# Editing a minibinder against a Helicobacter typhlonius TolC family protein

The target is a TolC family protein from Helicobacter typhlonius, possibly a single domain of it.

Target sequence: GGDKPFNTGHRYRGHGARWSLLSPNGRIQKYQASKIASLEAQYALTQAQKDLKTLCEKTYNEVLSYKTQYFSLSSSIELASENLKLRKSAFVQGLSTSTEVSDAQNALSLAIIERQSVAYNYVIALSRLFALSDEIERFYGFFNKVGEME

Starting minibinder sequence: MDEKKIKKLMDDVFEIQDDLVEVSEEIEDSDDDDDDDELIEERSKLRRKLIKKLGELNYELAKEQKKRRR

Predicted starting complex, target first:
């Protein structure tokens, strides 16, 4: 072991990022480029692979960003919930107004709505990542079959 | 409550995603191809589990989204 090619990053993936780590196969069978009869076909294949890998990395970074946003909003919801609790208690004791309780309730409701929107975007982004992984797998499968037929 | 169910599903999804990353890193670190076969099977199981949970989560989120549009 030793090489950690999964760049946890939100940044540069210099190790040829392991987007295939999310695929069902885990290892996409490498197809030797020399089986392709023309340099133009080999170059086009290489460019398509790079484009798909770049899109996977971008999509993965979006997944991480939505995950971070979800946790941040979870913290906001906890604070808003505690504030609402305090305002309700103070209102019963005559130390706050009904407007203050209503404002605290609205703040909590907004934070919850925002978190659910982020959760939805997270699900969409993660689903796209799986679709991209499946697309890459089919691309390599087609390439292997073309090479075998020739 | 739908909110609590969504939170639990999100926590489950995060946990499965973290497990999937961990197994994927073990595959990359492995020196033995035979060990890789077991890890690849485990990754496949985790991936299917995650997809199933995403479906459940999407269903619950769609229900809440309809409520918010009012």
């Amino acid at each position: 072991g030793g090489d950690k090619p999964f760049n946890t990053g939100h940044r540069y993936r210099g190790h040829g990022a392991r987007w295939s780590l999310l695929s069902p196969n885990g290892r996409i069978q490498k197809y030797q480029a020399s089986k392709i009869a023309s340099l133009e076909a080999q170059y086009a294949l290489t460019q398509a692979q790079k484009d798909l890998k770049t899109l996977c990395e971008k999509t993965y970074n979006e997944v991480l960003s939505y995950k971070t946003q979800y946790f941040s909003l979870s913290s906001s919801i906890e604070l808003a919930s505690e504030n609402l609790k305090l305002r309700k208690s103070a209102f019963v004791q005559g130390l706050s107004t009904s407007t203050e309780v209503s404002d605290a309730q609205n703040a909590l409701s907004l934070a919850i709505i925002e978190r659910q929107s982020v959760a939805y975007n997270y699900v969409i982004a993660l689903s796209r990542l799986f679709a991209l992984s499946d697309e890459i797998e089919r691309f390599y499968g087609f390439f292997n079959k073309v090479g075998e037929m020739e | 409550m739908d909110e609590k169910k969504i939170k639990k599903l999100m926590d489950d999804v995060f946990e499965i995603q973290d497990d999937l990353v961990e197994v994927s890193e073990e595959i990359e670190d492995s020196d033995d191809d035979d060990d890789d076969d077991e890890l690849i099977e485990e990754r496949s199981k985790l991936r299917r589990k995650l997809i199933k949970k995403l479906g459940e989560l999407n269903y619950e989120l769609a229900k809440e989204q309809k409520k918010r549009r009012r």

All structures and binding effects described here come from prediction rather than measurement.

1. M10L/L54V/E64N is strongly disfavored by the calculation, and the starting design remains the parent sequence. In the parent, M10 on the binder's first helix rests against target Y70, A119 and Y122. On the second helix, L54 meets target V123, L126 and F130, while E64 only grazes target Q116. The mutant has no reliable modelled pose. Reshaping two hydrophobic side chains may spoil the fit, but the three edits cannot be judged separately.

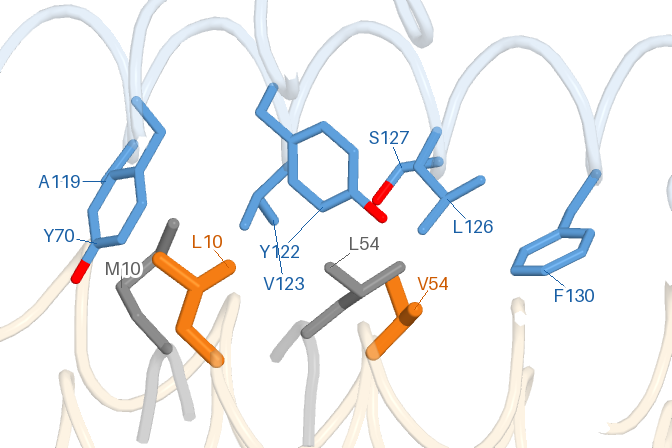
Binder edits L54V and M10L near target Y70, Y122, V123, L126 and F130, with old side chains in gray, new ones in orange and target residues in blue. Here and below, any dashes link polar atoms that lie close in one sampled model; the description keeps to bonds found in a majority of the models.

2. S24N leaves computed binding about where it was, so the parent sequence is kept. Neither serine nor asparagine at this first-helix position keeps a steady contact with the target. The pose shifts, but swapping small polar side chains here seems to matter little.

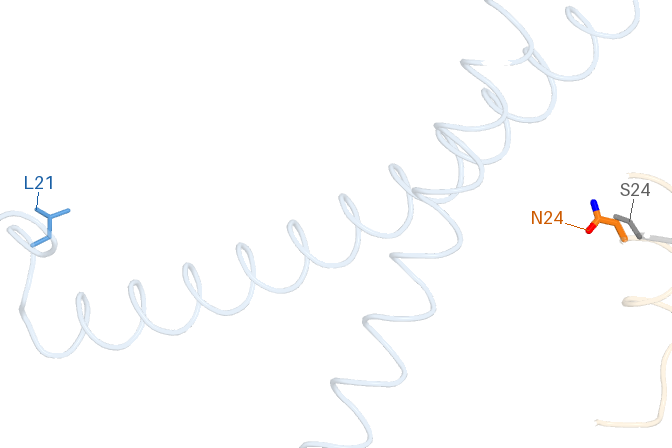
Binder edit S24N, drawn with target L21.

3. With M10Y, computed binding goes down sharply, and the edit is dropped. The flexible methionine fits among target Y70, A119 and Y122, whereas the tyrosine mutant cannot be placed with confidence. A rigid ring with a polar tip is probably too bulky or the wrong shape for this space.

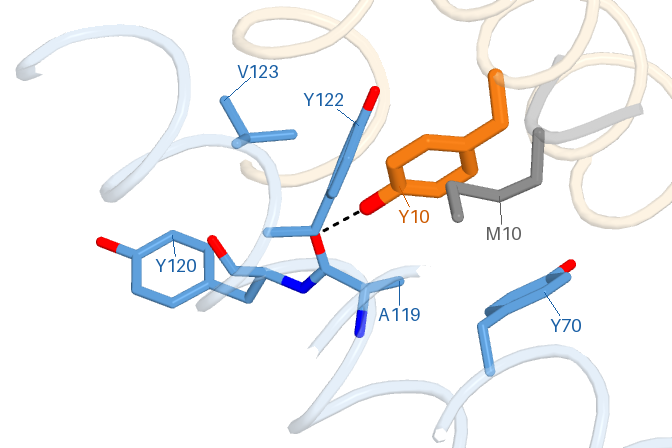
Binder edit M10Y among target Y70, A119, Y120, Y122 and V123.

4. S24K/E28R/R68N is predicted to be harmless but no improvement, and the parent sequence stands. Binder positions 24 and 28 have no lasting target contact before or after, and N68 brushes target I113 and Q116 much as R68 does. As the pose shifts, binder R43 gains a salt bridge to target E137 and binder L54 loses touch with target F130. These changes may offset each other.

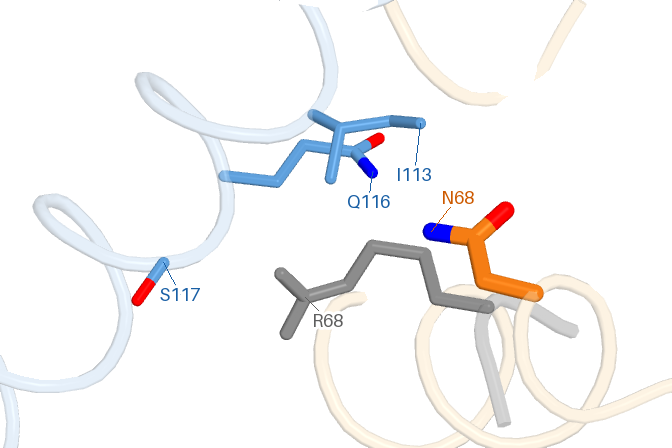
Binder edit R68N beside target I113, Q116 and S117.

5. F14Y/D31S/L50S scores far below the parent sequence in the prediction and is set aside. Binder F14 normally nestles among target K67, Y70, F71 and Y122, binder L50 lies against target L126 and F130, and D31 sits in a loop with no steady contact. No trustworthy pose emerges for the mutant. Both interface edits bring a hydroxyl group into largely nonpolar packing, a plausible cost, though neither is tested alone.

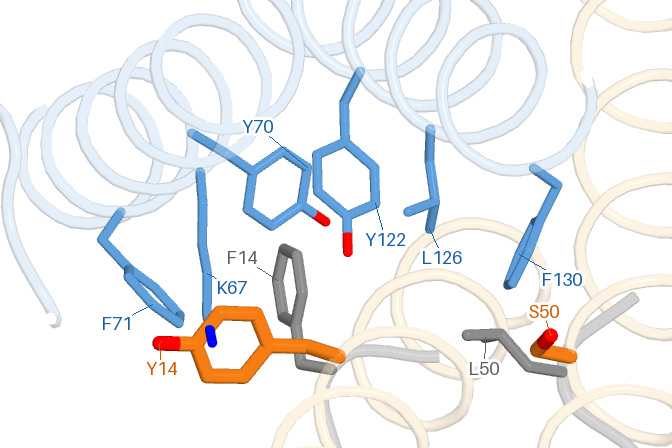
Binder edits F14Y and L50S near target K67, Y70, F71, Y122, L126 and F130, with the mutant laid onto the earlier design's pose.

6. L50A is predicted to be very helpful, and this mutant becomes the parent sequence. Leucine touches both L126 and F130 of the target, while alanine keeps only F130. One helical turn away, binder R47 gains a salt bridge to target E137. Alanine is nonpolar and suits a helix, and its small size may let the second helix settle more comfortably against the target. A side chain that touches more of the target is not necessarily a better fit.

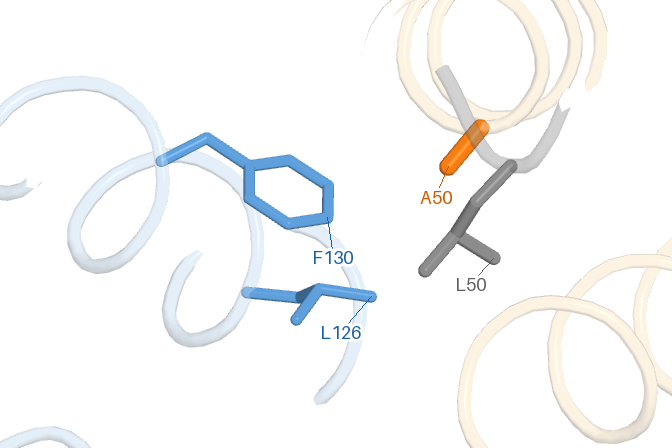
Binder edit L50A beside target L126 and F130.

7. The calculation is indifferent to E3L, which is not carried forward. Near the start of the first helix, E3 leans on target I112, and leucine keeps that contact while also reaching target Q116. The extra packing brings no clear predicted gain, suggesting that this end of the interface accepts either a charged or a hydrophobic side chain.

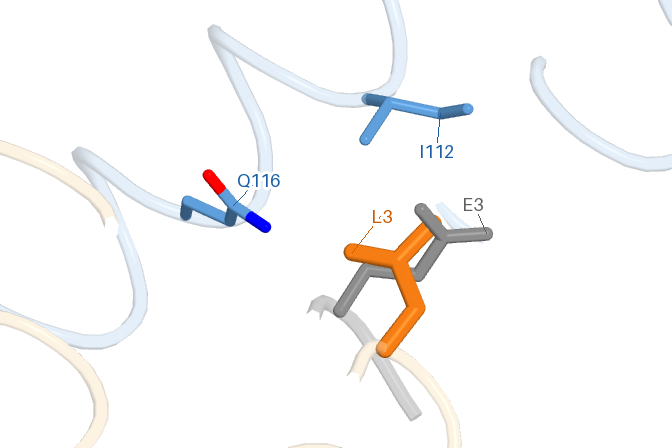
Binder edit E3L beside target I112 and Q116.

8. V13F is predicted to be very harmful, so valine stays. V13 rests on target Y122, and the larger phenylalanine also reaches target L126, but the pose moves. Binder Q17 gains a hydrogen bond to target K67, binder L61 reaches target V123, and binder Q65 meets target Y120. Meanwhile, binder D18 loses its salt bridge to K67, and binder L20 and R47 come away from target F130. The ring seems to act as a wedge, trading established contacts for less useful ones.

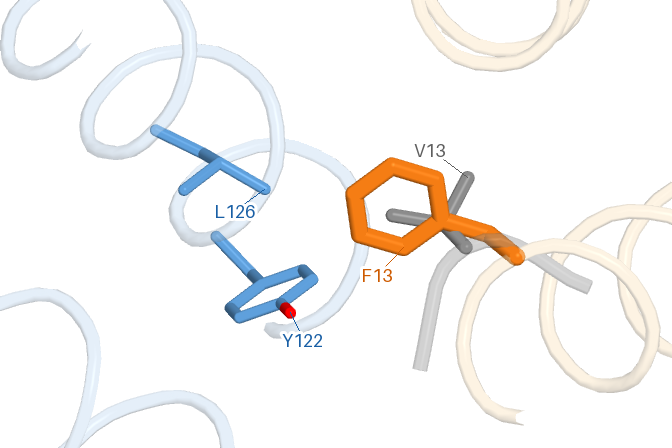
Binder edit V13F next to target Y122 and L126.

9. M10Q sends computed binding far down, and the parent sequence is retained. Glutamine is close to methionine in length and flexibility, yet the mutant has no dependable pose. Its amide is probably a poor match for the largely nonpolar space between target Y70, A119 and Y122. Together with the tyrosine result, this suggests that binder position 10 needs both the right shape and a hydrophobic character.

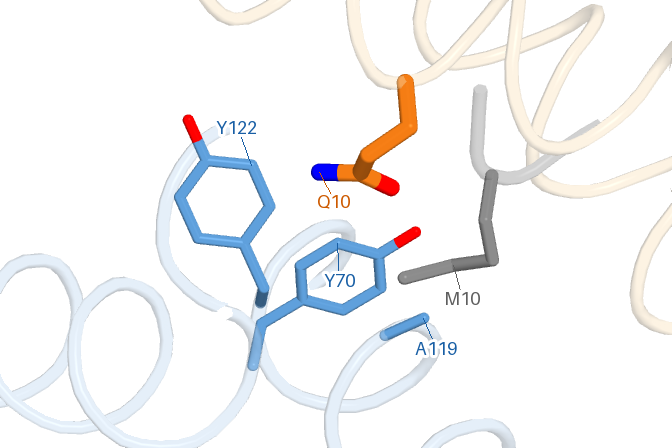
Binder edit M10Q among target Y70, A119 and Y122.

10. The calculation strongly disfavors M1K/I6Q/D18A, and none of its edits is kept. Binder position 1 has no steady contact with either side chain, and position 6 only skims target Q116 as isoleucine or glutamine. The clearest change is on the first helix at position 18, where alanine gives up the salt bridge to target K67. That loss is the likeliest cause, although this mutant does not isolate it.

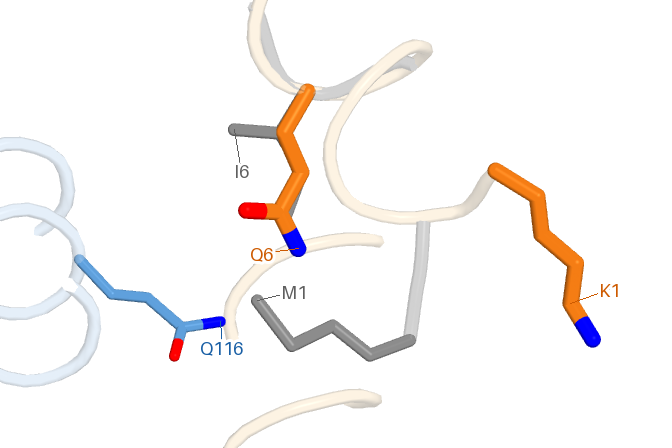
Binder edits I6Q and M1K with target Q116, showing the old binder laid onto the new pose.

11. For R47P/L61R/E64I, predicted binding falls far below that of the parent sequence, which stays in place. In the parent's second helix, R47 lies against target F130 and pairs with target E137, L61 covers target A119 and Y120, and E64 hardly reaches target Q116. The mutant's pose is too uncertain to read. Proline removes a charge and tends to break helices, while arginine puts a charge on a hydrophobic patch, so either could be responsible.

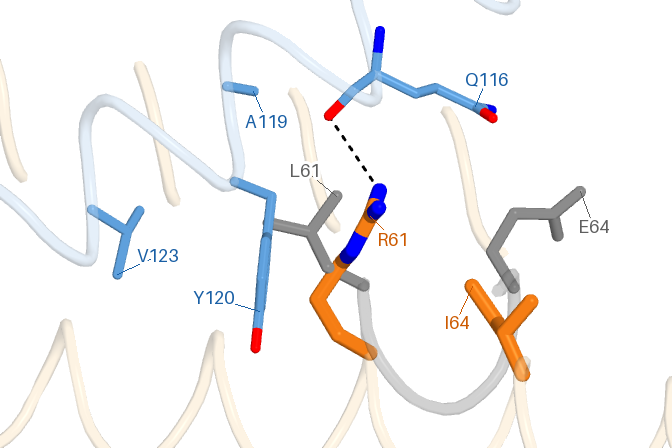
Binder edits L61R and E64I near target Q116, A119, Y120 and V123.

12. M1L/A50M/R68M is predicted to be harmful, though less severely, and is not adopted. Binder L1 makes glancing contact with target I112 and Q116, and M68 rests on target I113 just as R68 does. Methionine at position 50 touches target F130 and regains target L126, while binder R47 loses its salt bridge to target E137. This reverses the contact changes seen with L50A and fits the idea that a long side chain crowds this spot, though the other edits may contribute.

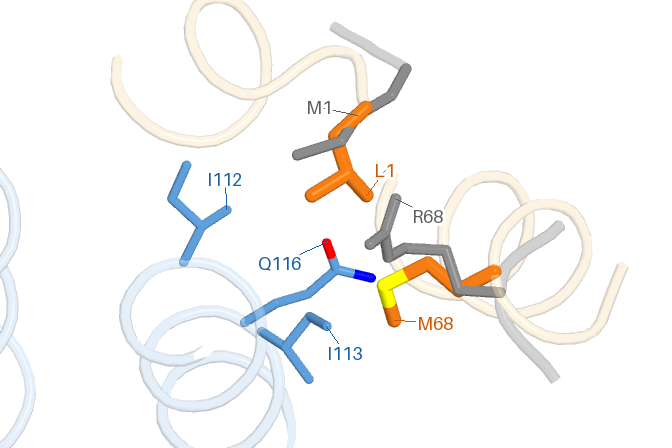
Binder edits R68M and M1L near target I112, I113 and Q116, with the old binder laid onto the new pose.

13. D18N scores far below the parent sequence in the calculation, so aspartate is retained. Asparagine has nearly the same shape but lacks the negative charge needed for a salt bridge to target K67, and the mutant yields no convincing pose. This single edit points to the charge itself as important, in agreement with the mutant containing D18A.

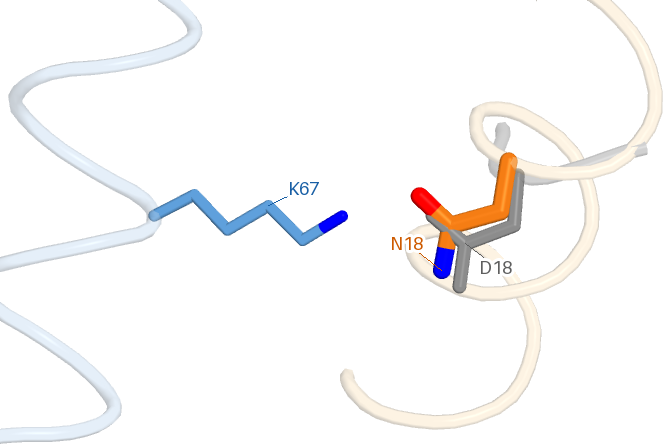
Binder edit D18N beside target K67, with the mutant laid onto the earlier design's pose.

14. Computed binding goes down steeply with E3P/A50G/L61Q, leaving the parent sequence unchanged. Binder P3 no longer holds contact with target I112, G50 scarcely reaches target F130, and Q61 keeps target Y120 but loses A119. Packing thins at all three sites, and proline and glycine may also destabilize their helices. The cost cannot be assigned to one edit, but the mutant offers no support for shrinking position 50 beyond alanine.

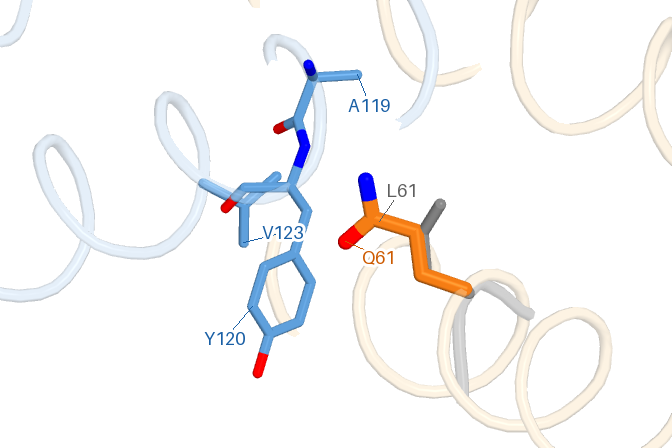
Binder edit L61Q near target A119, Y120 and V123, with the old binder laid onto the new pose.

15. E3L/R47S/L57I is heavily disfavored by the calculation and is discarded. In the parent sequence, E3 touches target I112, R47 engages target F130 and E137, and L57 sits against target V123. The mutant cannot be positioned reliably. Since E3L alone is predicted to be harmless, suspicion falls on the other two edits. Serine lacks arginine's reach and charge, and isoleucine branches closer to the backbone than leucine, which may disturb the packing.

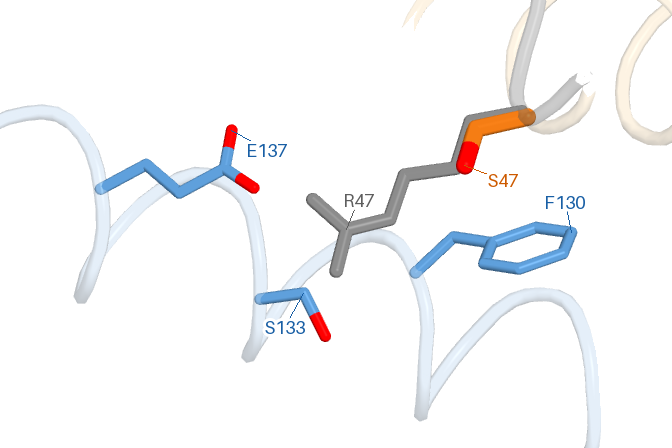
Binder edit R47S near target F130, S133 and E137, with the mutant laid onto the earlier design's pose.

16. Q17V/R47K/E64Y is favored by the calculation, and its edits join L50A in the parent sequence. At binder position 17, a hydrogen bond to target Y122 gives way to nonpolar packing against target L126. K47 keeps the contact with target F130, forms a hydrogen bond to target S133, and pairs with target D134 in place of E137. Y64 lies against target Q116, which glutamate only grazes, and binder V21 now reaches target Y60. Added packing with a preserved positive charge plausibly explains the gain, but no single edit can take the credit.

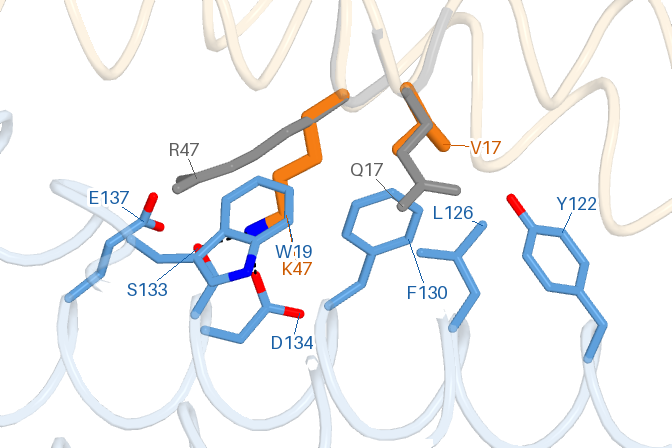
Binder edits R47K and Q17V near target Y122, L126, F130, S133, D134 and E137, with the old binder laid onto the new pose.

The best design overall is Q17V/R47K/L50A/E64Y. Its predicted binding is far above that of the starting design, and its interface is modelled with confidence.

Final sequence: MDEKKIKKLMDDVFEIVDDLVEVSEEIEDSDDDDDDDELIEERSKLKRKAIKKLGELNYELAKYQKKRRR

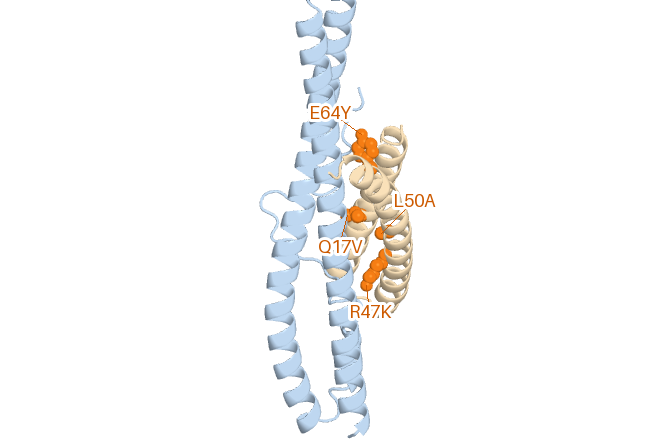
The whole final complex, with the target in pale blue, the binder in pale orange and side chains that differ from the start as orange spheres.

Against this target, the predictions favor two helices with closely fitted hydrophobic side chains and well-placed charges. On the binder's first helix, they favor flexible, nonpolar M10 among target Y70, A119 and Y122, compact V13 against Y122, and negatively charged D18 opposite K67. Binder F14 fills the space by target Y70 and F71, and V17 covers L126, although neither is tested alone.

On the second helix, the clearest predicted preference is for small, nonpolar A50 against target F130. The best design surrounds that ring with binder L20, I51 and L54, and continues the hydrophobic face with L57 on target V123 and L61 on A119 and Y120. It also keeps a long, positive side chain at position 47 near target D134 and E137, and places Y64 against target Q116. Binder positions 3, 24, 28 and 68 appear more forgiving.

The calculations argue against aromatic bulk at binder positions 10 and 13, an amide at 10, long side chains at 50, and loss of the charge at 18. More tentatively, since the evidence comes from combined edits, they also discourage removing the charge at 47, adding polar groups to the hydrophobic face, and putting proline or glycine in the helices.